Fitting a helical minibinder to an Enterococcus integrase

How can a small protein cover a surface that is oily in some places and charged or polar in others? This site on a site-specific integrase from Enterococcus mixes aromatic and aliphatic side chains with histidines and arginines. A binder has to bury the nonpolar groups without leaving the polar ones short of partners.

The target sequence is: MFLDTIEHSKVEHYKKARDYTIFRLLSFSGCRIGEILALTWQDINLMTGELDIHKTLTKARFHYISQTPKTRNSQRIIYLDDTTISYLKEWQKIQLDYLNKYGYQQANFIFTNSKNNFTINQAITERYKIYQQEANLKYIGLHGFRHTHASLLFEAGVDYKDIQERLGHVNLKTTMDIYTHICDKRKQETIKKMVAFTEF

The starting binder, 77 residues long, is: NPSDIPEANLKDYPTPEQERALEMSLVHHGLSLEDGDAARARAILDDFIRRFGGYRIARPLIAQMSRQLRELEEAQQ

Predicted structure:
């Protein structure tokens, strides 16, 4: 009886530690949830903070698959802040201790379920709703993290090209290329006016 | 209505602060399109037109944003 309650509590602590690490990464990387859930420990350098984003977990007709993004602009390397790396290191320890205790092999995926398989989006979405209700917070959805990350980068003065590259967004690139062309034409017209003035 | 401003009365360039807000709106519109949230993308576009439609540089951006939104709306029919 009491031991069953302790084992349920340990599984719950494992899942919460995983989930809060996912939410930290969503907030401070600009990654899509599918990109995060497809991450393996080989995709991160915990010493440098380098994260290689080149896969996404996508629901196929009957199962989830990890696949290369369809566009080149979605593949990217980003760097994580030291606090996010600390969360990942602490999660790695919790993951190793849990999986070893329950007789599972070492994880390949960063974000594993209680049975050492990848975590699916639906599981995180359902748990996120519960956490928001417990905290009495307004629900903003998991895709709201990317909007918030973008806004924070703008407030920090990050150049829009760097924001677009960090987000890995194809539709954004098309519109931003038009904006870049306008800005470049403005610069060229300025030079032409200066040349014309000085030749007078 | 910004769309009624004659070509001769369009401003050339917004201030640097307004350009920053313009860029932010472009990013959030793109993210809303990726999410499939046509209602939010529409709201961002309408606000963009209200705020920036008086600038010459905004017109090709509005045209592109409008096309992308129509494509999303048609795909969701």
């Amino acid at each position: 009886m009491f031991l069953d309650t302790i084992e349920h509590s340990k599984v719950e602590h494992y899942k919460k530690a995983r989930d809060y690490t996912i939410f930290r990464l969503l907030s401070f990387s600009g990654c899509r949830i599918g990109e995060i859930l497809a991450l393996t420990w080989q995709d991160i350098n915990l010493m440098t903070g380098e994260l290689d984003i080149h896969k996404t977990l996508t629901k196929a007709r009957f199962h989830y698959i990890s696949q290369t993004p369809k566009t080149r602009n979605s593949q990217r390397i980003i760097y994580l802040d030291d606090t996010t790396i600390s969360y990942l290191k602490e999660w790695q320890k919790i993951q190793l201790d849990y999986l070893n205790k329950y007789g599972y092999q070492q994880a390949n995926f960063i974000f594993t379920n209680s049975k050492n398989n990848f975590t699916i989006n639906q599981a995180i979405t359902e748990r996120y709703k519960i956490y928001q209700q417990e905290a009495n917070l307004k629900y903003i959805g998991l895709h709201g993290f990317r909007h918030t990350h973008a806004s924070l980068l703008f407030e920090a003065g990050v150049d829009y090209k760097d924001i677009q590259e960090r987000l890995g967004h194809v539709n954004l690139k098309t519109t931003m290329d038009i904006y870049t062309h306008i800005c470049d034409k403005r610069k060229q017209e300025t030079i032409k006016k200066m040349v014309a003035f000085t030749e007078f | 209505n910004p769309s009624d401003i004659p070509e001769a009365n369009l401003k050339d360039y917004p201030t640097p602060e307004q350009e920053r807000a313009l860029e932010m709106s472009l990013v959030h519109h793109g993210l809303s399109l990726e999410d499939g949230d046509a209602a939010r993308a529409r709201a961002i576009l309408d606000d963009f037109i209200r705020r920036f439609g008086g600038y010459r540089i905004a017109r090709p951006l509005i045209a592109q944003m409008s096309r992308q939104l129509r494509e999303l709306e048609e795909a969701q029919q």

The binder meets the site mainly through its first and third helices. Each round alters the working design, the best so far, and is compared with it. All structures and effects on binding here are computed rather than measured, so they may be mistaken.

1. What does L61V do in the third helix, where the binder's leucine rests against target I178 and Y179? The modelled interface deteriorates sharply. The binder settles in a different pose, with valine against target L172 and M176. Leucine's extra reach probably helps hold the original arrangement, and it stays.

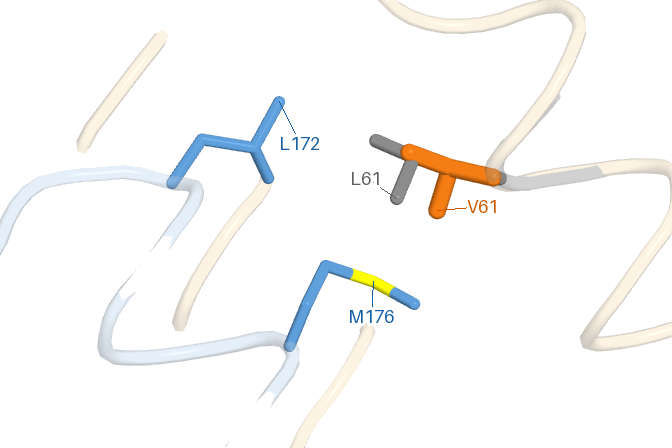
L61V with target L172 and M176, the old binder laid onto the new pose; in the close-ups the old side chain is gray, the new one orange and target residues blue. These views use one predicted model apiece and draw its polar contacts as dashes; the text counts only contacts that most of the models share.

2. How does P60R fare next door, where the binder's proline only grazes target I178 and I182? It is far inferior by the score, and no reliable pose emerges. So light a contact explains little, though a long, charged side chain may suit this nonpolar patch poorly, or proline may help shape the helix. P60 is retained.

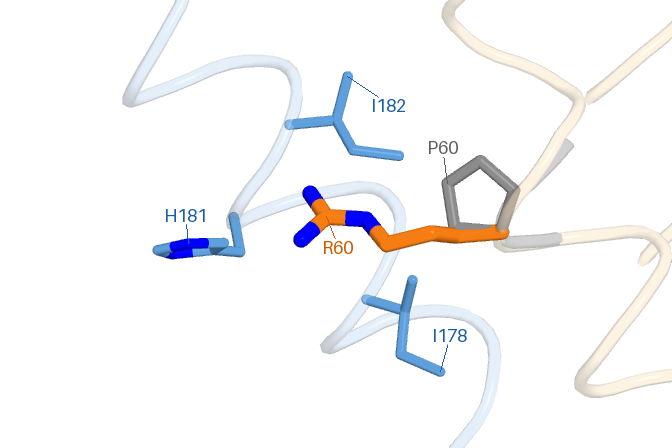
P60R near target I178, H181 and I182, with the variant laid onto the earlier pose.

3. What follows from L31M, in the first helix, where leucine lies against target R146, H147 and L167? Predicted affinity holds about level. Methionine keeps R146 and H147 and trades L167 for A150 and H169. A flexible nonpolar chain of similar size seems to fill the space equally well, and the working design keeps leucine.

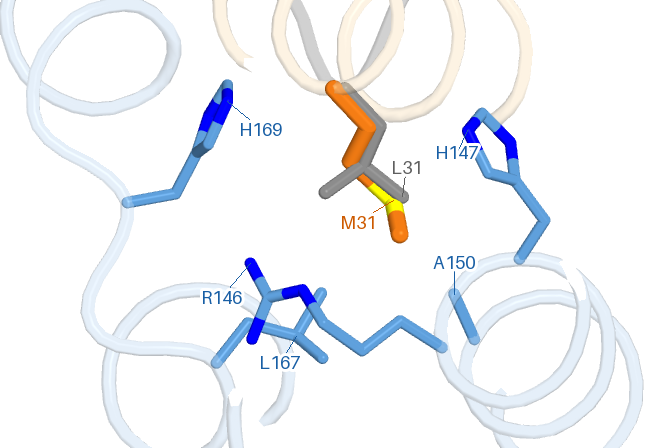
L31M among target R146, H147, A150, L167 and H169.

4. What about R40L, in the second helix, where arginine touches target H147 and hydrogen-bonds to it? The modelled interface improves. Leucine only brushes H147, so new contacts do not account for the gain. Binder H28 and D35 already offer that histidine polar partners, and removing a positive charge from a face that meets target R32 and R146 may help. R40L joins the working design.

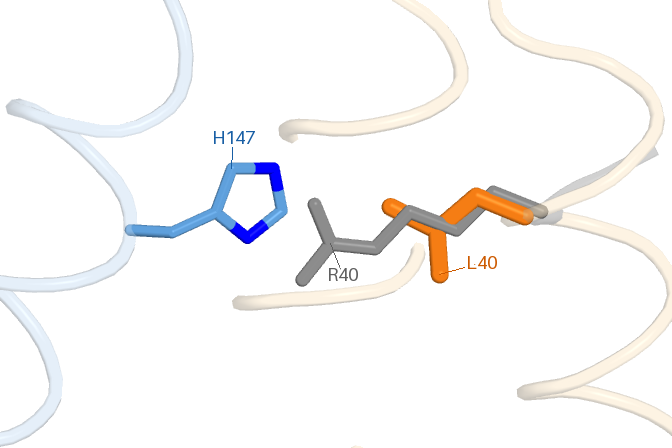
R40L beside target H147.

5. How does the complex respond to E23I, when the binder's glutamate lies against target F154, Y160 and Y179 and hydrogen-bonds to Y179? Predicted affinity falls. Isoleucine touches the same rings but cannot form the bond. Binder R20 also loses its bonds to the target backbone at F154 and V158, and binder V27 leaves F154. Aromatic surroundings can evidently still need a polar partner, so glutamate stays.

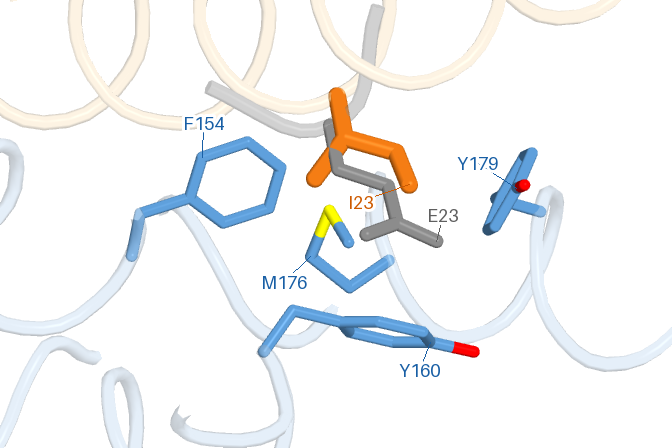
E23I among target F154, Y160, M176 and Y179.

6. What does L31F bring? In the working design, this leucine touches target R146, H147, L167 and H169, and its backbone hydrogen-bonds to H169. The variant is much inferior by the score and is dropped. Phenylalanine keeps those neighbors and adds A150, but the backbone bond disappears, as does the bond from binder H28 to target H147. The rigid ring probably crowds a space that methionine can adapt to.

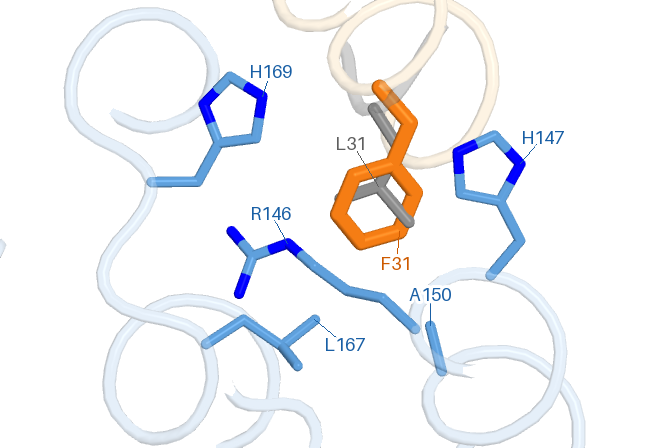
L31F with target R146, H147, A150, L167 and H169.

7. What happens with R20H and D35Y together? Binder R20 hydrogen-bonds to the target backbone at F154 and V158 and touches F154 and G157, while D35 rests on target H143 and bonds to it and H147. The modelled interface deteriorates, and neither change is kept. Histidine retains only the F154 contact, and tyrosine lies on H143 and bonds to R146 instead. Losing arginine's reach to the backbone is a plausible cause, but the two effects cannot be separated.

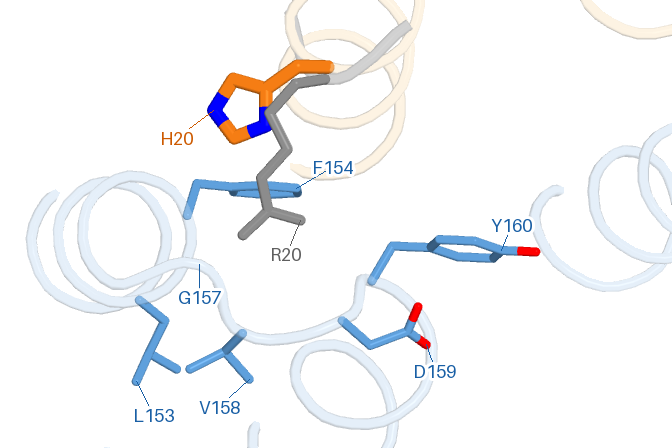
R20H near target L153, F154, G157, V158, D159 and Y160.

8. What is the effect of E34G, where the binder's glutamate touches target R32 and H169 and forms salt bridges with R32 and R146? Predicted affinity falls, so the change is set aside. Glycine offers only a backbone bond to H169. Other contacts shift: binder D35 takes up a salt bridge with R32, while binder R20 loses its bond to target V158. The substitute bridge apparently falls short, and glycine may also loosen the helix.

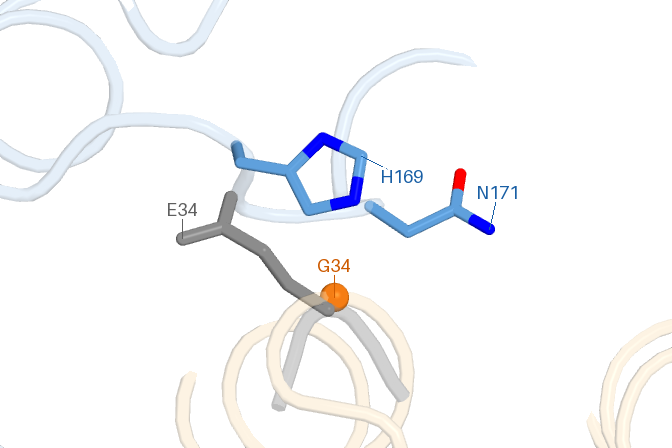
E34G near target H169 and N171, with the old binder laid onto the new pose.

9. Where does L26M lead, given that the binder's leucine sits against target M176 and Y179? The score is essentially unmoved. Methionine keeps both contacts and also reaches T175. Either nonpolar chain seems to cover this patch adequately, and leucine remains.

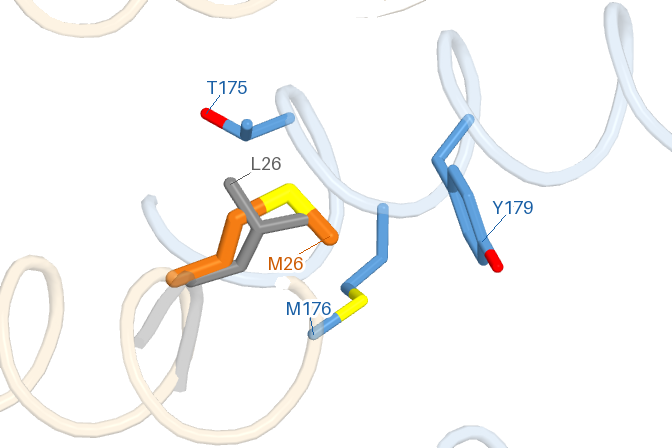
L26M against target T175, M176 and Y179.

10. How do G30L and D35N work as a pair? The binder's glycine hydrogen-bonds through its backbone to target H169, and its aspartate bonds to target H143 and H147. Predicted affinity barely changes, and the pair is not adopted. Leucine lies against H169 and T174 without the backbone bond, while asparagine holds H143 alone. Binder V27 trades target L172 for M176, and binder L31 and Q68 lose contacts with target L167 and N171, respectively. Gains and losses may simply cancel.

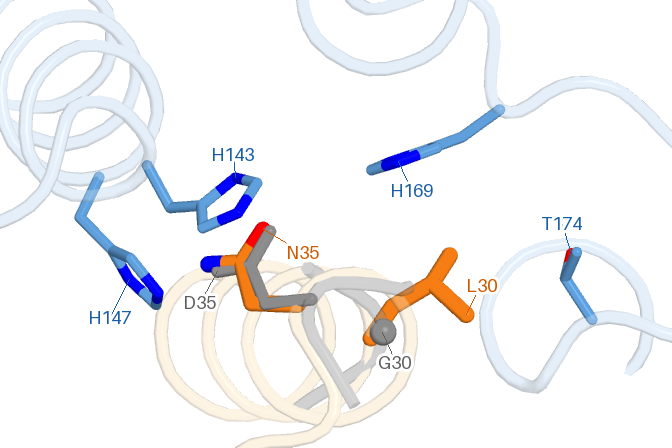
G30L and D35N with target H143, H147, H169 and T174.

11. What comes of L31P, at the leucine that touches target R146, H147, L167 and H169 and bonds to H169 through its backbone? The modelled interface deteriorates severely, with no dependable pose. Proline lacks the amide hydrogen that a helix uses for its own bonding, so it probably distorts the first helix as well as leaving space unfilled. The working design stands.

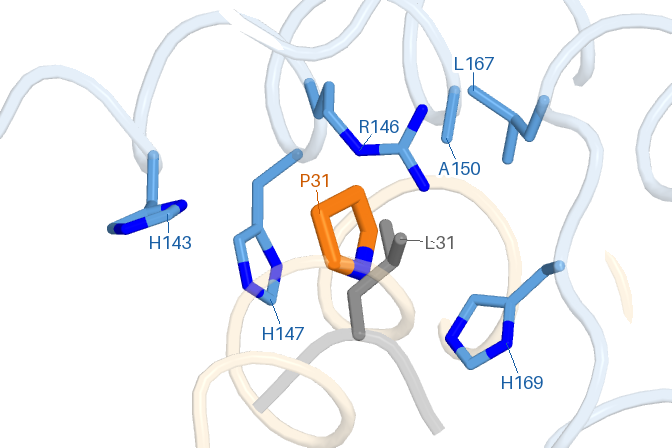
L31P near target H143, R146, H147, A150, L167 and H169, with the variant laid onto the earlier pose.

12. How does E34L compare, with leucine in place of the glutamate that pairs with target R32 and R146 and touches H169? It is far inferior by the score, cannot be placed with confidence and is discarded. Leucine suits helices, so the likelier trouble is nonpolar bulk between positive charges. That would also explain why glycine, which leaves room, costs less.

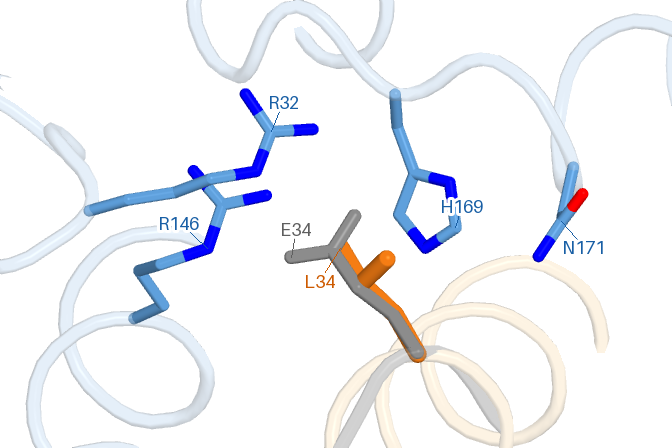
E34L near target R32, R146, H169 and N171, with the variant laid onto the earlier pose.

13. And E34P, at the same glutamate between target R32, R146 and H169? Predicted affinity falls steeply, and the pose is again uncertain. Proline offers the arginines no charge and may bend the helix too. E34 stays.

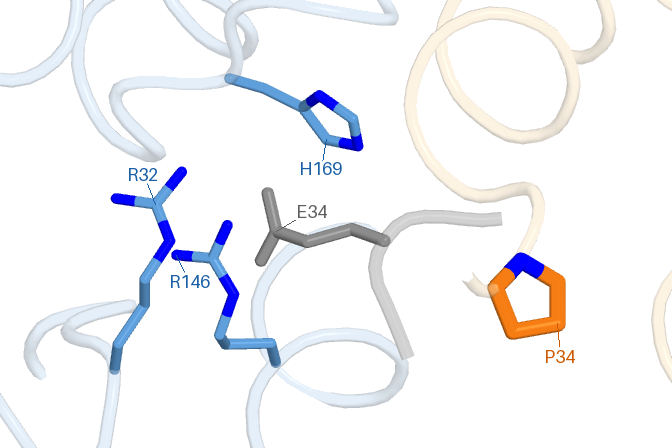
E34P near target R32, R146 and H169, with the variant laid onto the earlier pose.

14. What do E19F and L31K do together? Binder E19 forms a salt bridge with target R186, and L31 nestles among target R146, H147, L167 and H169. The modelled interface deteriorates greatly, leaving no trustworthy pose, and both changes are dropped. Phenylalanine cannot make the salt bridge, and lysine would bring a positive charge close to R146. Either could be responsible.

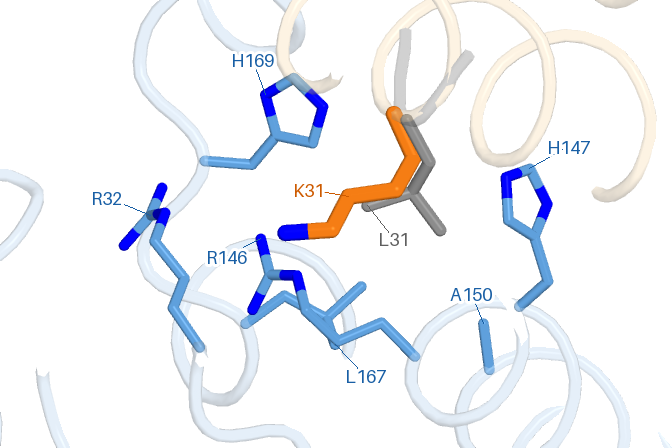
L31K near target R32, R146, H147, A150, L167 and H169, with the variant laid onto the earlier pose.

15. What results from L31H with E34Y, replacing the leucine beside target R146, H147, L167 and H169 and the glutamate that pairs with target R32 and R146? The pair is far inferior by the score, has no convincing pose and is not kept. Rings on successive turns of the helix may crowd the site while the negative charge is lost, though neither change is tested alone.

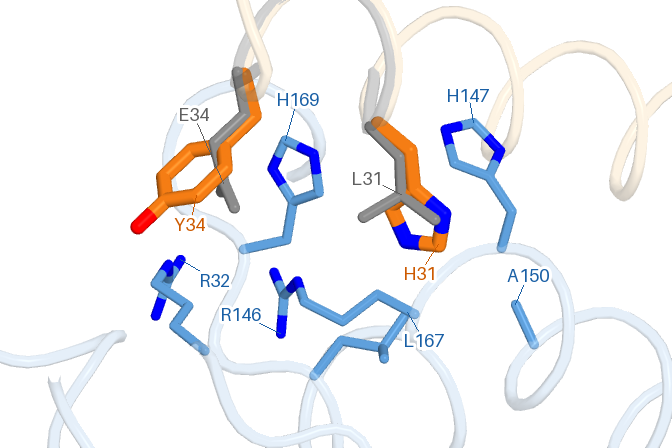
L31H and E34Y near target R32, R146, H147, A150, L167 and H169, with the variant laid onto the earlier pose.

16. How do V27L and E34Q turn out, when the binder's valine touches target F154 and L172 and its glutamate bridges target R32 and R146? Predicted affinity falls, and the working design keeps both originals. Leucine sits against target A150 and I163 instead. Glutamine hydrogen-bonds to R146 and the target backbone at G168, while binder D35 takes over the salt bridges and gives up target H147. The result fits a preference for charge at position 34, but the larger residue at 27 may share the blame.

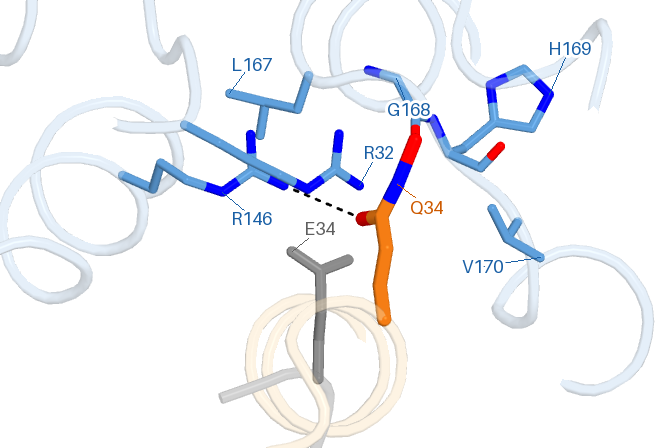
E34Q with target R32, R146, L167, G168, H169 and V170.

17. What does D35N do by itself, at the aspartate bonded to target H143 and H147? The modelled interface is about as good as before. Asparagine still rests on H143 and bonds to it, but lets go of H147. Neither that bond nor the charge seems essential here. With nothing gained, aspartate remains.

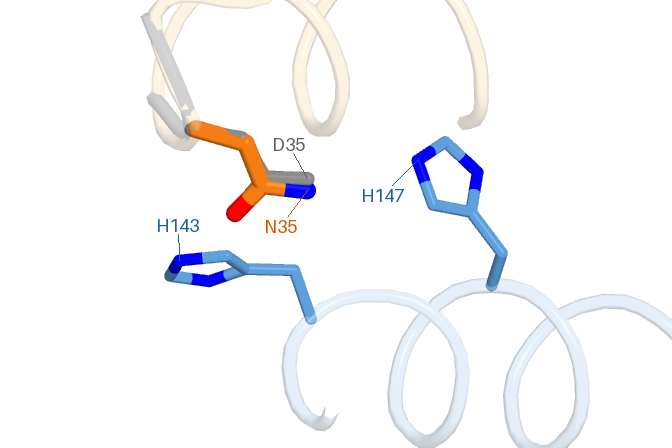
D35N beside target H143 and H147.

18. What follows from G30Q with Q68E? The binder's glycine makes a backbone bond to target H169, and its glutamine bonds to target T175 and the backbone of N171. The pair is superior by the score and enters the working design. Q30 lies against H169 without the backbone bond, and E68 keeps only T175. Binder L61 and M65 gain contact with T175, while binder L26, V27 and L31 lose target M176, L172 and L167, respectively. A steadier first helix or a better-seated third helix could explain the gain, but neither change can be credited alone.

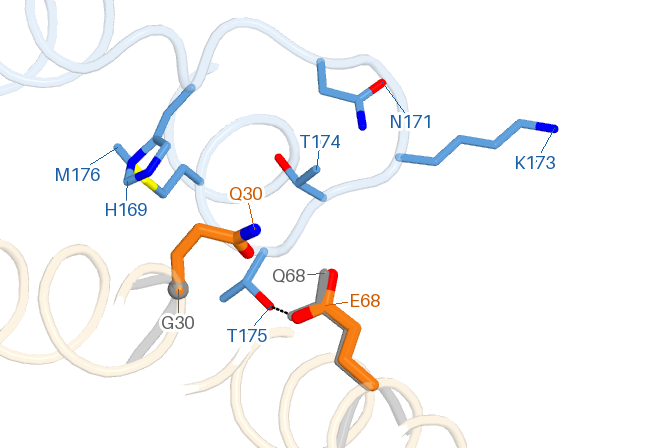
G30Q and Q68E with target H169, N171, K173, T174, T175 and M176.

The best design overall carries G30Q, R40L and Q68E. It is far superior to the starting binder by the score, and its interface is predicted with confidence.

Its sequence is: NPSDIPEANLKDYPTPEQERALEMSLVHHQLSLEDGDAALARAILDDFIRRFGGYRIARPLIAQMSRELRELEEAQQ

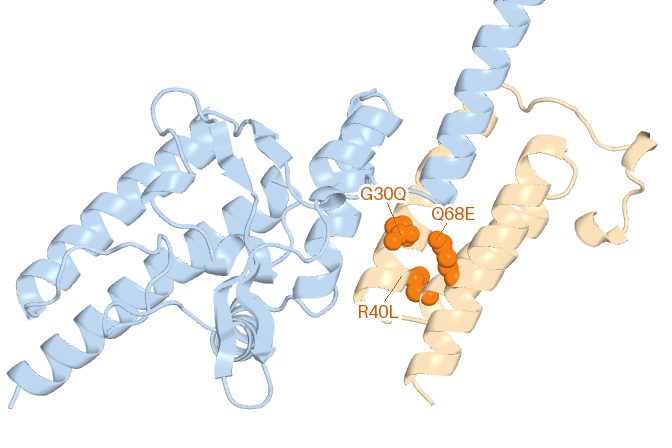
The whole final complex, with the target pale blue, the binder pale orange and the side chains that differ from the start as orange spheres.

What does this target want from a binder? The predictions favor a first helix that alternates polar anchors with well-fitted nonpolar side chains. Binder position 34 does best as glutamate, facing target R32 and R146. Position 31 calls for leucine or methionine beside target R146 and H147, and position 26 accepts either against target Y179. Glutamate at 23 supplies a hydrogen bond to Y179, while aspartate or asparagine at 35 serves target H143. Arginine at 20, reaching the target backbone, and glutamate at 19, paired with target R186, are worth keeping, although both are changed only in pairs.

Elsewhere on the binder, the predictions favor leucine at 61 against target I178 and Y179, leucine over arginine at 40, and glutamine at 30 together with glutamate at 68. They argue against phenylalanine at 31, proline at 31 or 34, nonpolar replacements for the glutamates at 23 and 34, valine at 61 and arginine at 60.